Client: My target is a DUF6892 domain-containing protein from Gammaproteobacteria, possibly just one domain of it.

Target sequence: MDNNLKLLALGSLYDDDSEIKKQIDAIDEQNLDELVFGENPKYEWFDCIPEIEKQLLAINITDKQFEKITLLSGECCKTHHLIMPNWDGEGDEFAIKSFSGVEIMVNLKELEFLDFTSAKDIERLFELGIEEIDEYCGLSDDHKRVFIDMGVKVS

Starting nanobody: QVQLVESGGGVVQPGRSLRLSCAASGFLGTVSFMGWYRQAPGKQRELVARIGTRTGNTNYADSVKGRFTISRDNSKNTMYLQMNSLKPEDTAVYYCAAVEVLAPGVLEQHWGQGTQVTVSS

Co-folded model of the target and the binder:
């Protein structure tokens, strides 16, 4: 599974799964944001904190947990803000590079506030029960047309 | 050469059932999904039902939910539409469609010739 896709899945589950929330909160409680804000910072103001990203990506997601995911959203994503405390929604640090493995989210319906501009396999989404996609995620005109013909709201 | 061939259309009374079939052949790439569309006289073509070819995920138009069922026989490369409790407003030409992915970002959409379904007393 693409790393940024997994971070979004964890962000979705943070709101909907108590075991995932507990694991993410345990990482948050390490106060690794002082690597950006501390007296001798290791990272700059808009840097990602790799130590947080590594721990988040080590979290295992079960098939039952994946089934809970109906929405992937970059808006107020907990994992994004943990990795980059000053994340402002700009830049490509969290852009999805591949949809490989997205099919395990069998109930995925909506995609919003995401960046697909670098993904080479957007067509994997055609196999899912997607109902709505934010039109500014980086769809080509051809992909957008297919989604619209499939009855997907592109807005 | 891709071919999509519909069969099973006909004239039926309201409340009866029909089963449409779509035999597919000739794909060079991966088929991402298949679907049934319909077009009534004077109206735009609309999606009725779709199915993901690898996942089996299905979606239906609101007007047919609970009455129509899309399915696929992978061993025969055939898609079906079971149409129950037919209404006069289901009268249309029904088209089989598929989206073929030949390469990343290279898509082809294929259509059958259509089969007429007429629901009248």
């Amino acid at each position: 599974m693409d790393n940024n896709l997994k971070l979004l899945a964890l962000g979705s589950l943070y709101d909907d799964d108590s075991e995932i929330k507990k694991q993410i909160d345990a990482i948050d409680e390490q106060n690794l944001d002082e690597l950006v804000f501390g007296e001798n910072p290791k990272y700059e103001w808009f840097d990602c904190i790799p130590e947080i990203e590594k721990q988040l990506l080590a979290i295992n997601i079960t098939d039952k947990q994946f089934e809970k995911i109906t929405l992937l959203s970059g808006e107020c994503c907990k994992t994004h803000h943990l990795i980059m405390p000053n994340w402002d929604g700009e830049g490509d640090e969290f852009a999805i590079k591949s949809f490989s493995g997205v099919e395990i989210m069998v109930n995925l319906k909506e995609l919003e506030f995401l960046d697909f501009t670098s993904a080479k396999d957007i067509e994997r989404l055609f196999e899912l029960g997607i109902e709505e996609i934010d039109e500014y995620c980086g769809l080509s005109d051809d992909h957008k047309r297919v989604f619209i013909d499939m009855g997907v709201k592109v807005s | 050469q891709v071919q999509l061939v519909e069969s099973g259309g006909g004239v039926v009374q309201p409340g009866r059932s029909l089963r449409l079939s779509c035999a597919a052949s000739g794909f060079l790439g991966t088929v991402s999904f298949m679907g049934w569309y319909r077009q009534a006289p004077g109206k735009q073509r609309e999606l009725v039902a779709r199915i993901g070819t690898r996942t089996g995920n299905t979606n239906y138009a609101d007007s047919v939910k609970g009455r129509f069922t899309i399915s696929r026989d992978n061993s025969k490369n055939t898609m079906y539409l079971q149409m129950n409790s037919l209404k006069p407003e289901d009268t249309a030409v029904y088209y089989c469609a598929a989206v073929e992915v030949l390469a990343p970002g290279v898509l082809e959409q294929h259509w059958g010739q259509g089969t007429q379904v007429t629901v009248s007393s």

Where is the site?

Consultant: It is a largely helical surface, where the target's hydrophobic Phe126, Val146 and Met150 lie among acidic residues, including Glu103, Glu123 and Glu127. All structures and binding outcomes here are computed, not measured. Numbering runs sequentially along each chain, without an antibody scheme.

Client: The first round combines Gly52Tyr and Asn57Tyr in CDR2 with Gly105Leu in CDR3. What happens?

Consultant: Predicted binding is reduced, so the starting design remains our baseline, the best so far. There, Gly52 grazes target Glu127, Asn57 rests on target Leu128, and Gly105's backbone hydrogen-bonds to target Glu123. The variant cannot be placed reliably. Bulk at either glycine may crowd the interface, but no single substitution can be blamed.

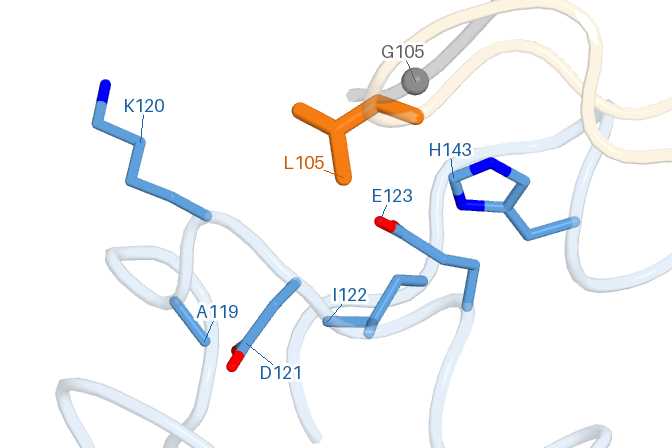
Gly105Leu near target Lys120 and Glu123, with the old side chain gray, the new one orange and target residues blue. Throughout, dashed lines are the polar contacts of just the one model drawn; a bond that most other predictions lack is treated as absent in the text.

Client: What about Phe33Tyr in CDR1?

Consultant: It is favored by the calculation and joins the baseline. Phenylalanine contacts target Phe126 and Met150, whereas tyrosine here keeps only Met150. Its hydroxyl may suit a partly exposed position, but the contacts don't explain the gain.

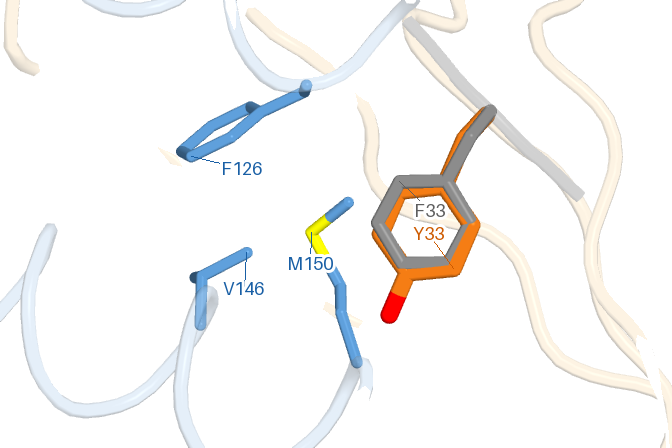
Phe33Tyr beside target Phe126, Val146 and Met150.

Client: And Leu107Phe in CDR3?

Consultant: Predicted binding is essentially unchanged, so leucine stays. Both side chains touch target Phe126, Asp142 and His143, and the ring trades Glu123 for Val146. Binder Arg54 and Thr55 lose backbone hydrogen bonds to target Glu127, perhaps offsetting the more hydrophobic packing.

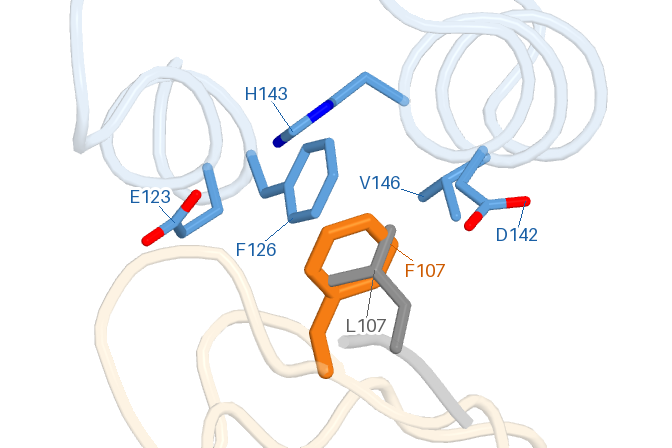
Leu107Phe among target Glu123, Phe126, Asp142, His143 and Val146.

Client: How do Val31Leu in CDR1, Arg54Leu in CDR2 and Pro104Val in CDR3 fare together?

Consultant: They come out behind in the prediction and are dropped. Position 31 still only brushes target Glu127, while Val104 settles against target Lys120. Leu54 escapes the like charge of target Arg124 but gives up the salt bridge to target Glu103. That loss is a plausible cost, though this round doesn't isolate it.

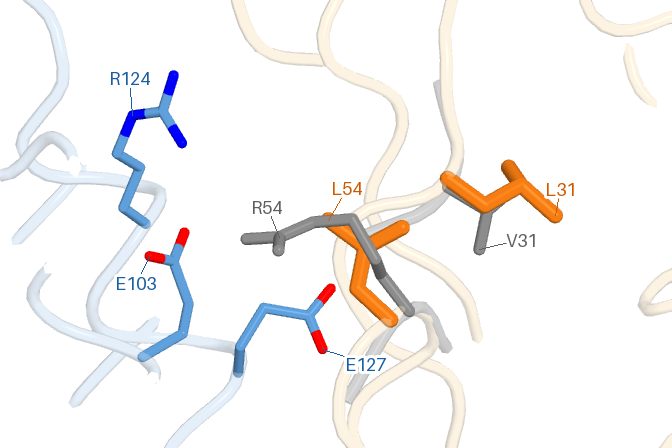
Arg54Leu and Val31Leu with target Glu103, Arg124 and Glu127.

Client: What follows from Gly52Ser with Pro104Ala?

Consultant: The modelled interaction gets far weaker, and the baseline stands. Gly52 hardly reaches target Glu127, and Pro104 only skims target Lys120 and Glu123, yet the variant has no dependable placement. Glycine allows unusual backbone angles and proline restricts them, so altered loop shape may be responsible.

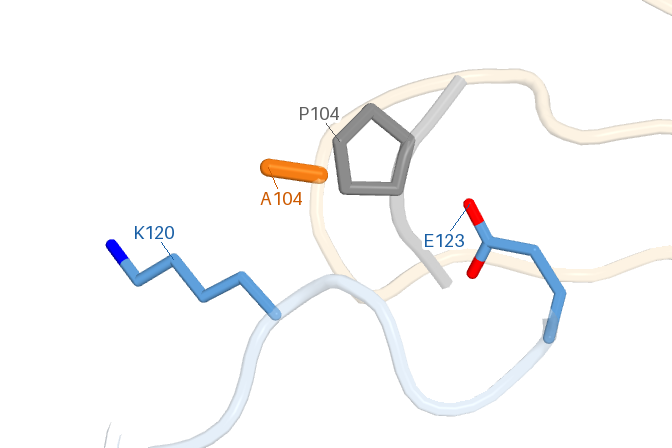
Pro104Ala near target Lys120 and Glu123.

Client: And Ser32Ala in CDR1 with Thr53Val in CDR2?

Consultant: The pair is superior by the score, and both carry forward. Ala32 lies against target Phe126 as serine does, and its methyl may suit that ring better. Val53, however, loses threonine's hydrogen bonds to target Glu127, and binder Arg54 and Thr55 lose backbone bonds to it too. The contacts leave the gain unexplained.

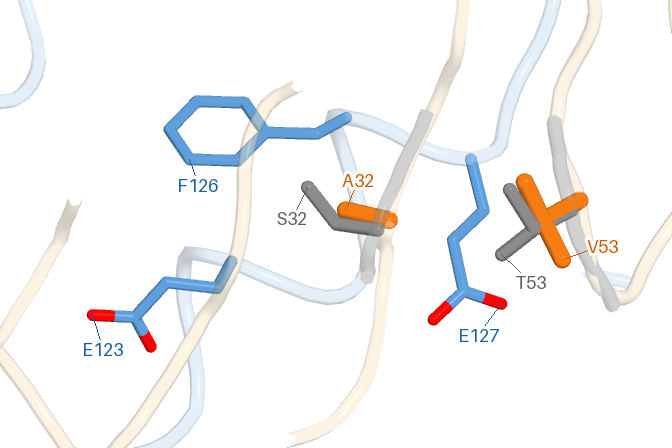
Ser32Ala and Thr53Val with target Glu123, Phe126 and Glu127.

Client: What does Asn57Val do in CDR2?

Consultant: Predicted binding is improved, making this the baseline. Asparagine touches only target Leu128, while valine also reaches the target's Val106. A nonpolar side chain probably matches those two aliphatic residues better. Nearby, binder Arg54 regains its backbone bond to target Glu127 but loses its salt bridge to Glu103.

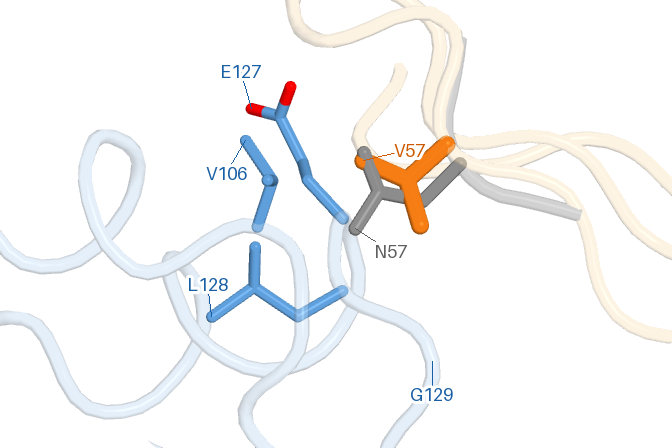
Asn57Val beside target Val106 and Leu128.

Client: The next round makes Val99Ala, Val106Asp and Leu107Phe in the binder's CDR3. How does it compare?

Consultant: It comes out ahead in the prediction, and all three are kept. Ala99 retains target Phe126 but releases Val146, and Asp106 has no lasting contact. Phe107 keeps target Glu123 and Phe126, exchanging Asp142 and His143 for Val146. Binder Gly105 and Val53 gain backbone bonds to target Lys120 and Glu127 respectively, while Arg54 loses its salt bridge to the latter. Since Leu107Phe alone is neutral on an earlier baseline, the gain may come from its companions or from the combination.

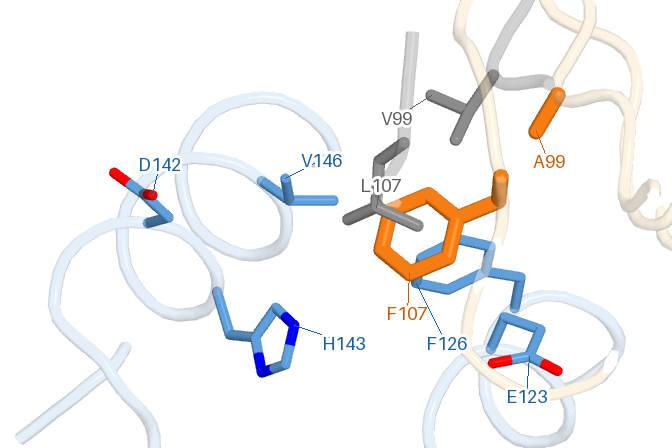
Leu107Phe and Val99Ala around target Glu123, Phe126 and Val146.

Client: What about Leu102Tyr, also in CDR3?

Consultant: The calculation disfavors it, so leucine remains. Neither residue touches the target consistently, but binder Ala99 loses contact with target Phe126, suggesting an indirect effect through the loop.

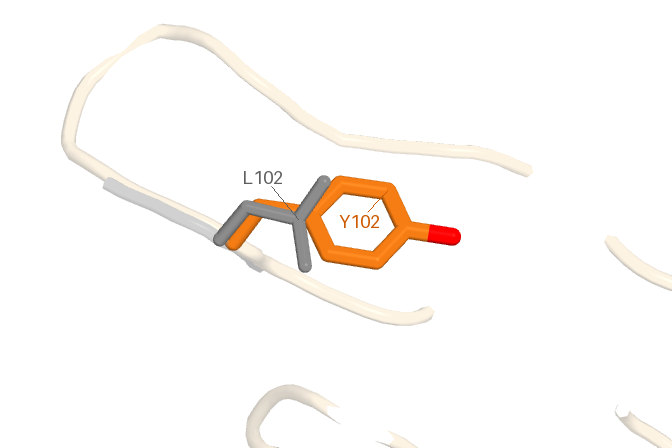
Leu102Tyr, with no target residue close enough to draw.

Client: And Thr55Arg in CDR2?

Consultant: It is inferior by the score and is set aside. Threonine nestles against target Glu103 and Glu127, hydrogen-bonding with the latter. Arginine keeps Glu103 and bonds to its backbone, but abandons Glu127. In the binder's framework, Tyr37 shifts from target Asp149 to Met150, which binder Leu47 no longer touches. Close fit seems to matter more here than complementary charge.

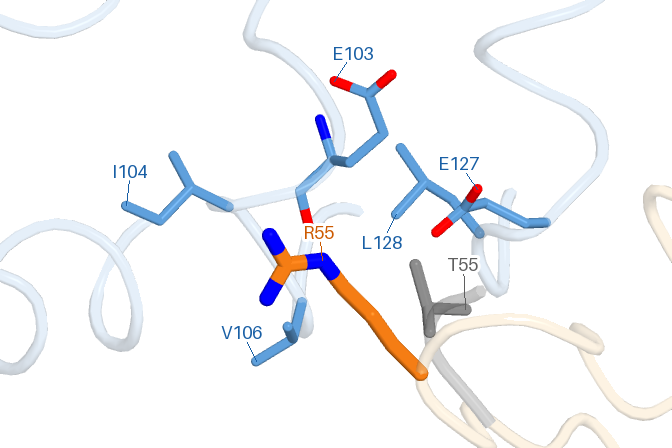
Thr55Arg near target Glu103, Val106 and Glu127.

Client: Suppose Tyr33Phe, Val57Asn and Phe107Leu restore those starting residues together?

Consultant: Predicted binding is greatly reduced, so none is adopted. Phe33 touches target Phe126 and Met150, as Tyr33 now does, but Asn57 loses target Val106 and Leu107 loses target Glu123. Backbone bonds from binder residues 53 to 55 to target Glu127 also vanish, although Arg54 forms a salt bridge with it. This agrees with the earlier single substitutions at 33 and 57, without apportioning the loss.

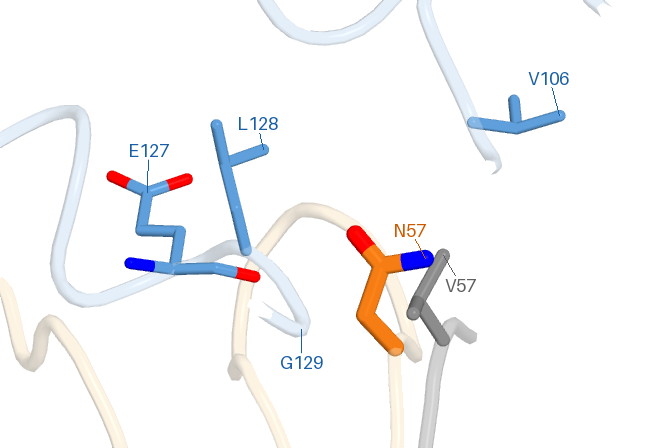
Val57Asn beside target Val106 and Leu128.

Client: How does Tyr33Trp fare?

Consultant: It falls far behind in the prediction, and tyrosine stays. Tryptophan still meets target Phe126 and Met150, while binder Val53 loses its backbone bond to target Glu127. The larger ring may strain the fit, though the contacts hardly account for so large a drop.

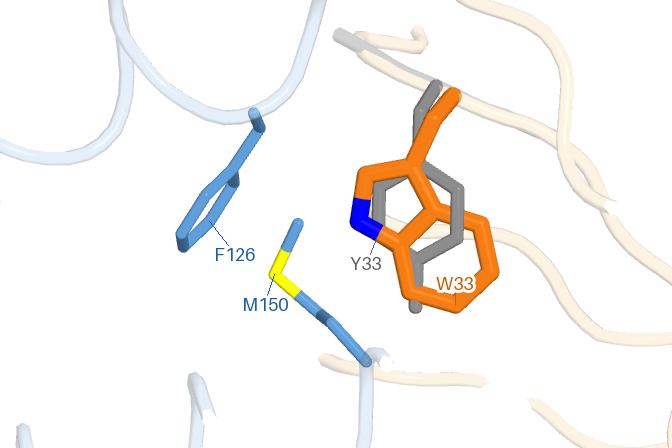
Tyr33Trp against target Phe126 and Met150.

Client: And Thr55Lys?

Consultant: The modelled interaction gets weaker, leaving the baseline as it is. Lysine touches target Glu103 but forfeits threonine's bonds with Glu127, and the framework contacts shift as they do with arginine. Both long, positive side chains appear unable to replace threonine's short-range hydrogen bonding.

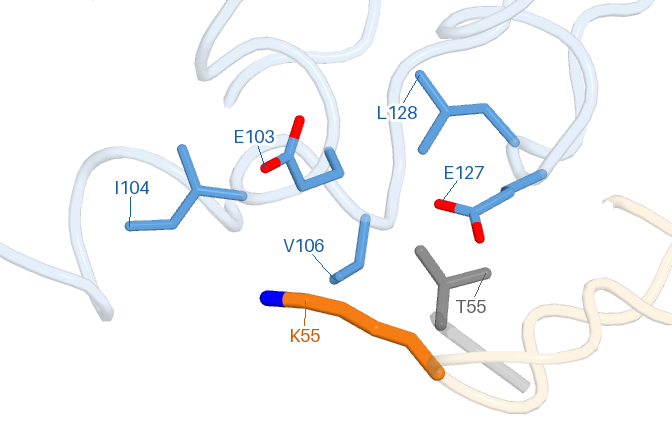
Thr55Lys near target Glu103, Val106 and Glu127.

Client: What of Arg50Asn in CDR2 with Gly105Lys in CDR3?

Consultant: The pair is strongly disfavored by the calculation and is discarded. In the baseline, Arg50 hydrogen-bonds to the target backbone at Leu128, Ile130 and Met150, while Gly105's backbone bonds to target Lys120 and Glu123. No trustworthy arrangement emerges for the variant. Asparagine is probably too short to span arginine's partners, and lysine may disturb glycine's close approach; either could be responsible.

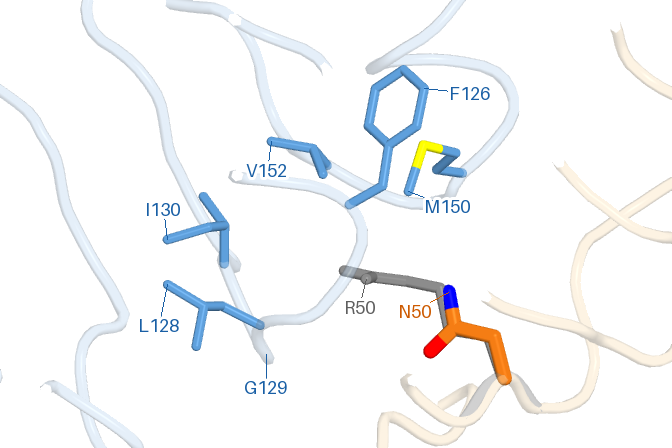
Arg50Asn, laid onto the baseline's pose, near target Leu128, Ile130 and Met150.

Client: What happens with Tyr33Leu?

Consultant: Predicted binding is reduced, so tyrosine is retained. Leucine also reaches target Phe126 and Met150, but binder Tyr37 moves from target Asp149 to Met150, and binder Leu47 loses its contact. Taken with phenylalanine and tryptophan, this suggests that tyrosine's size and hydroxyl both matter.

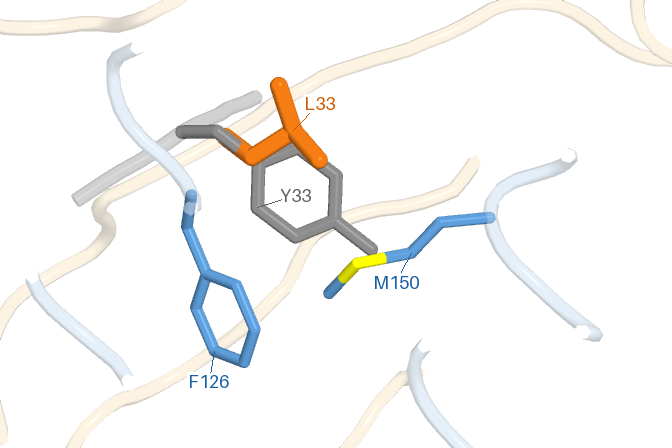
Tyr33Leu against target Phe126 and Met150.

Client: And Ala99Leu in CDR3?

Consultant: It is about level by the score, so alanine stays. Leucine keeps target Phe126 and adds Val146, but binder Tyr33 loses target Phe126. Binder Val53 and Arg54 lose backbone bonds to target Glu127, while Arg54 gains a salt bridge there. These changes may cancel out.

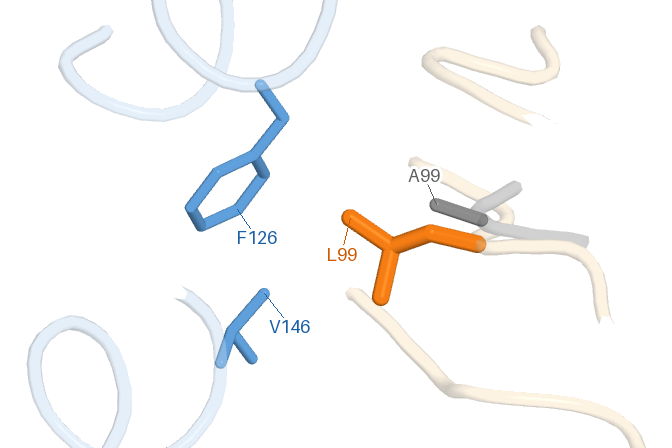
Ala99Leu beside target Phe126 and Val146.

Client: Which design is best overall?

Consultant: The one carrying Ser32Ala, Phe33Tyr, Thr53Val, Asn57Val, Val99Ala, Val106Asp and Leu107Phe. Its predicted binding is far better than the starting design's, and its interface is modelled with confidence.

Final sequence: QVQLVESGGGVVQPGRSLRLSCAASGFLGTVAYMGWYRQAPGKQRELVARIGVRTGVTNYADSVKGRFTISRDNSKNTMYLQMNSLKPEDTAVYYCAAAEVLAPGDFEQHWGQGTQVTVSS

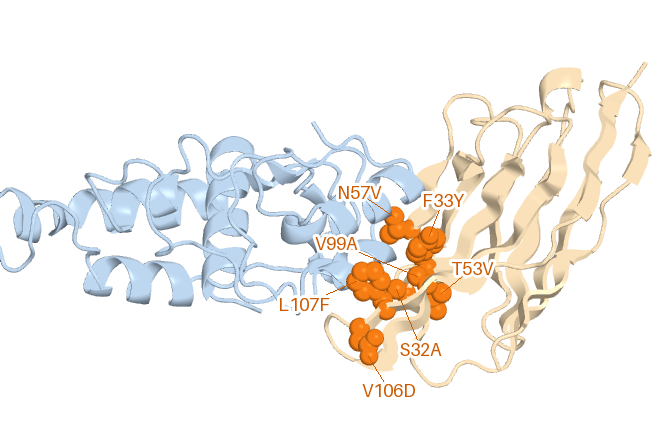
The final complex, with the target pale blue, the binder pale orange and side chains that differ from the start as orange spheres.

Client: So what does this target want from a binder?

Consultant: The predictions favor covering target Phe126, Val146 and Met150 with binder Tyr33 and Phe107, supported by Ala32, Ala99 and framework Leu47, with Tyr37 bonding to target Asp149. Binder position 33 prefers tyrosine over phenylalanine, leucine and tryptophan, whereas 99 and 107 each accommodate leucine in single comparisons. Nonpolar valine at 57 suits target Val106 and Leu128.

Around that core, they favor hydrogen bonds involving backbone atoms, from the binder's long Arg50, compact Thr55 and tiny Gly105, alongside Arg54's salt bridge to target Glu103. They argue against long, positive side chains at binder position 55, despite its acidic neighbors, and against tyrosine at 102. Replacing binder Arg50, Gly52, Arg54, Pro104 or Gly105 also looks risky, though that evidence comes only from combined substitutions.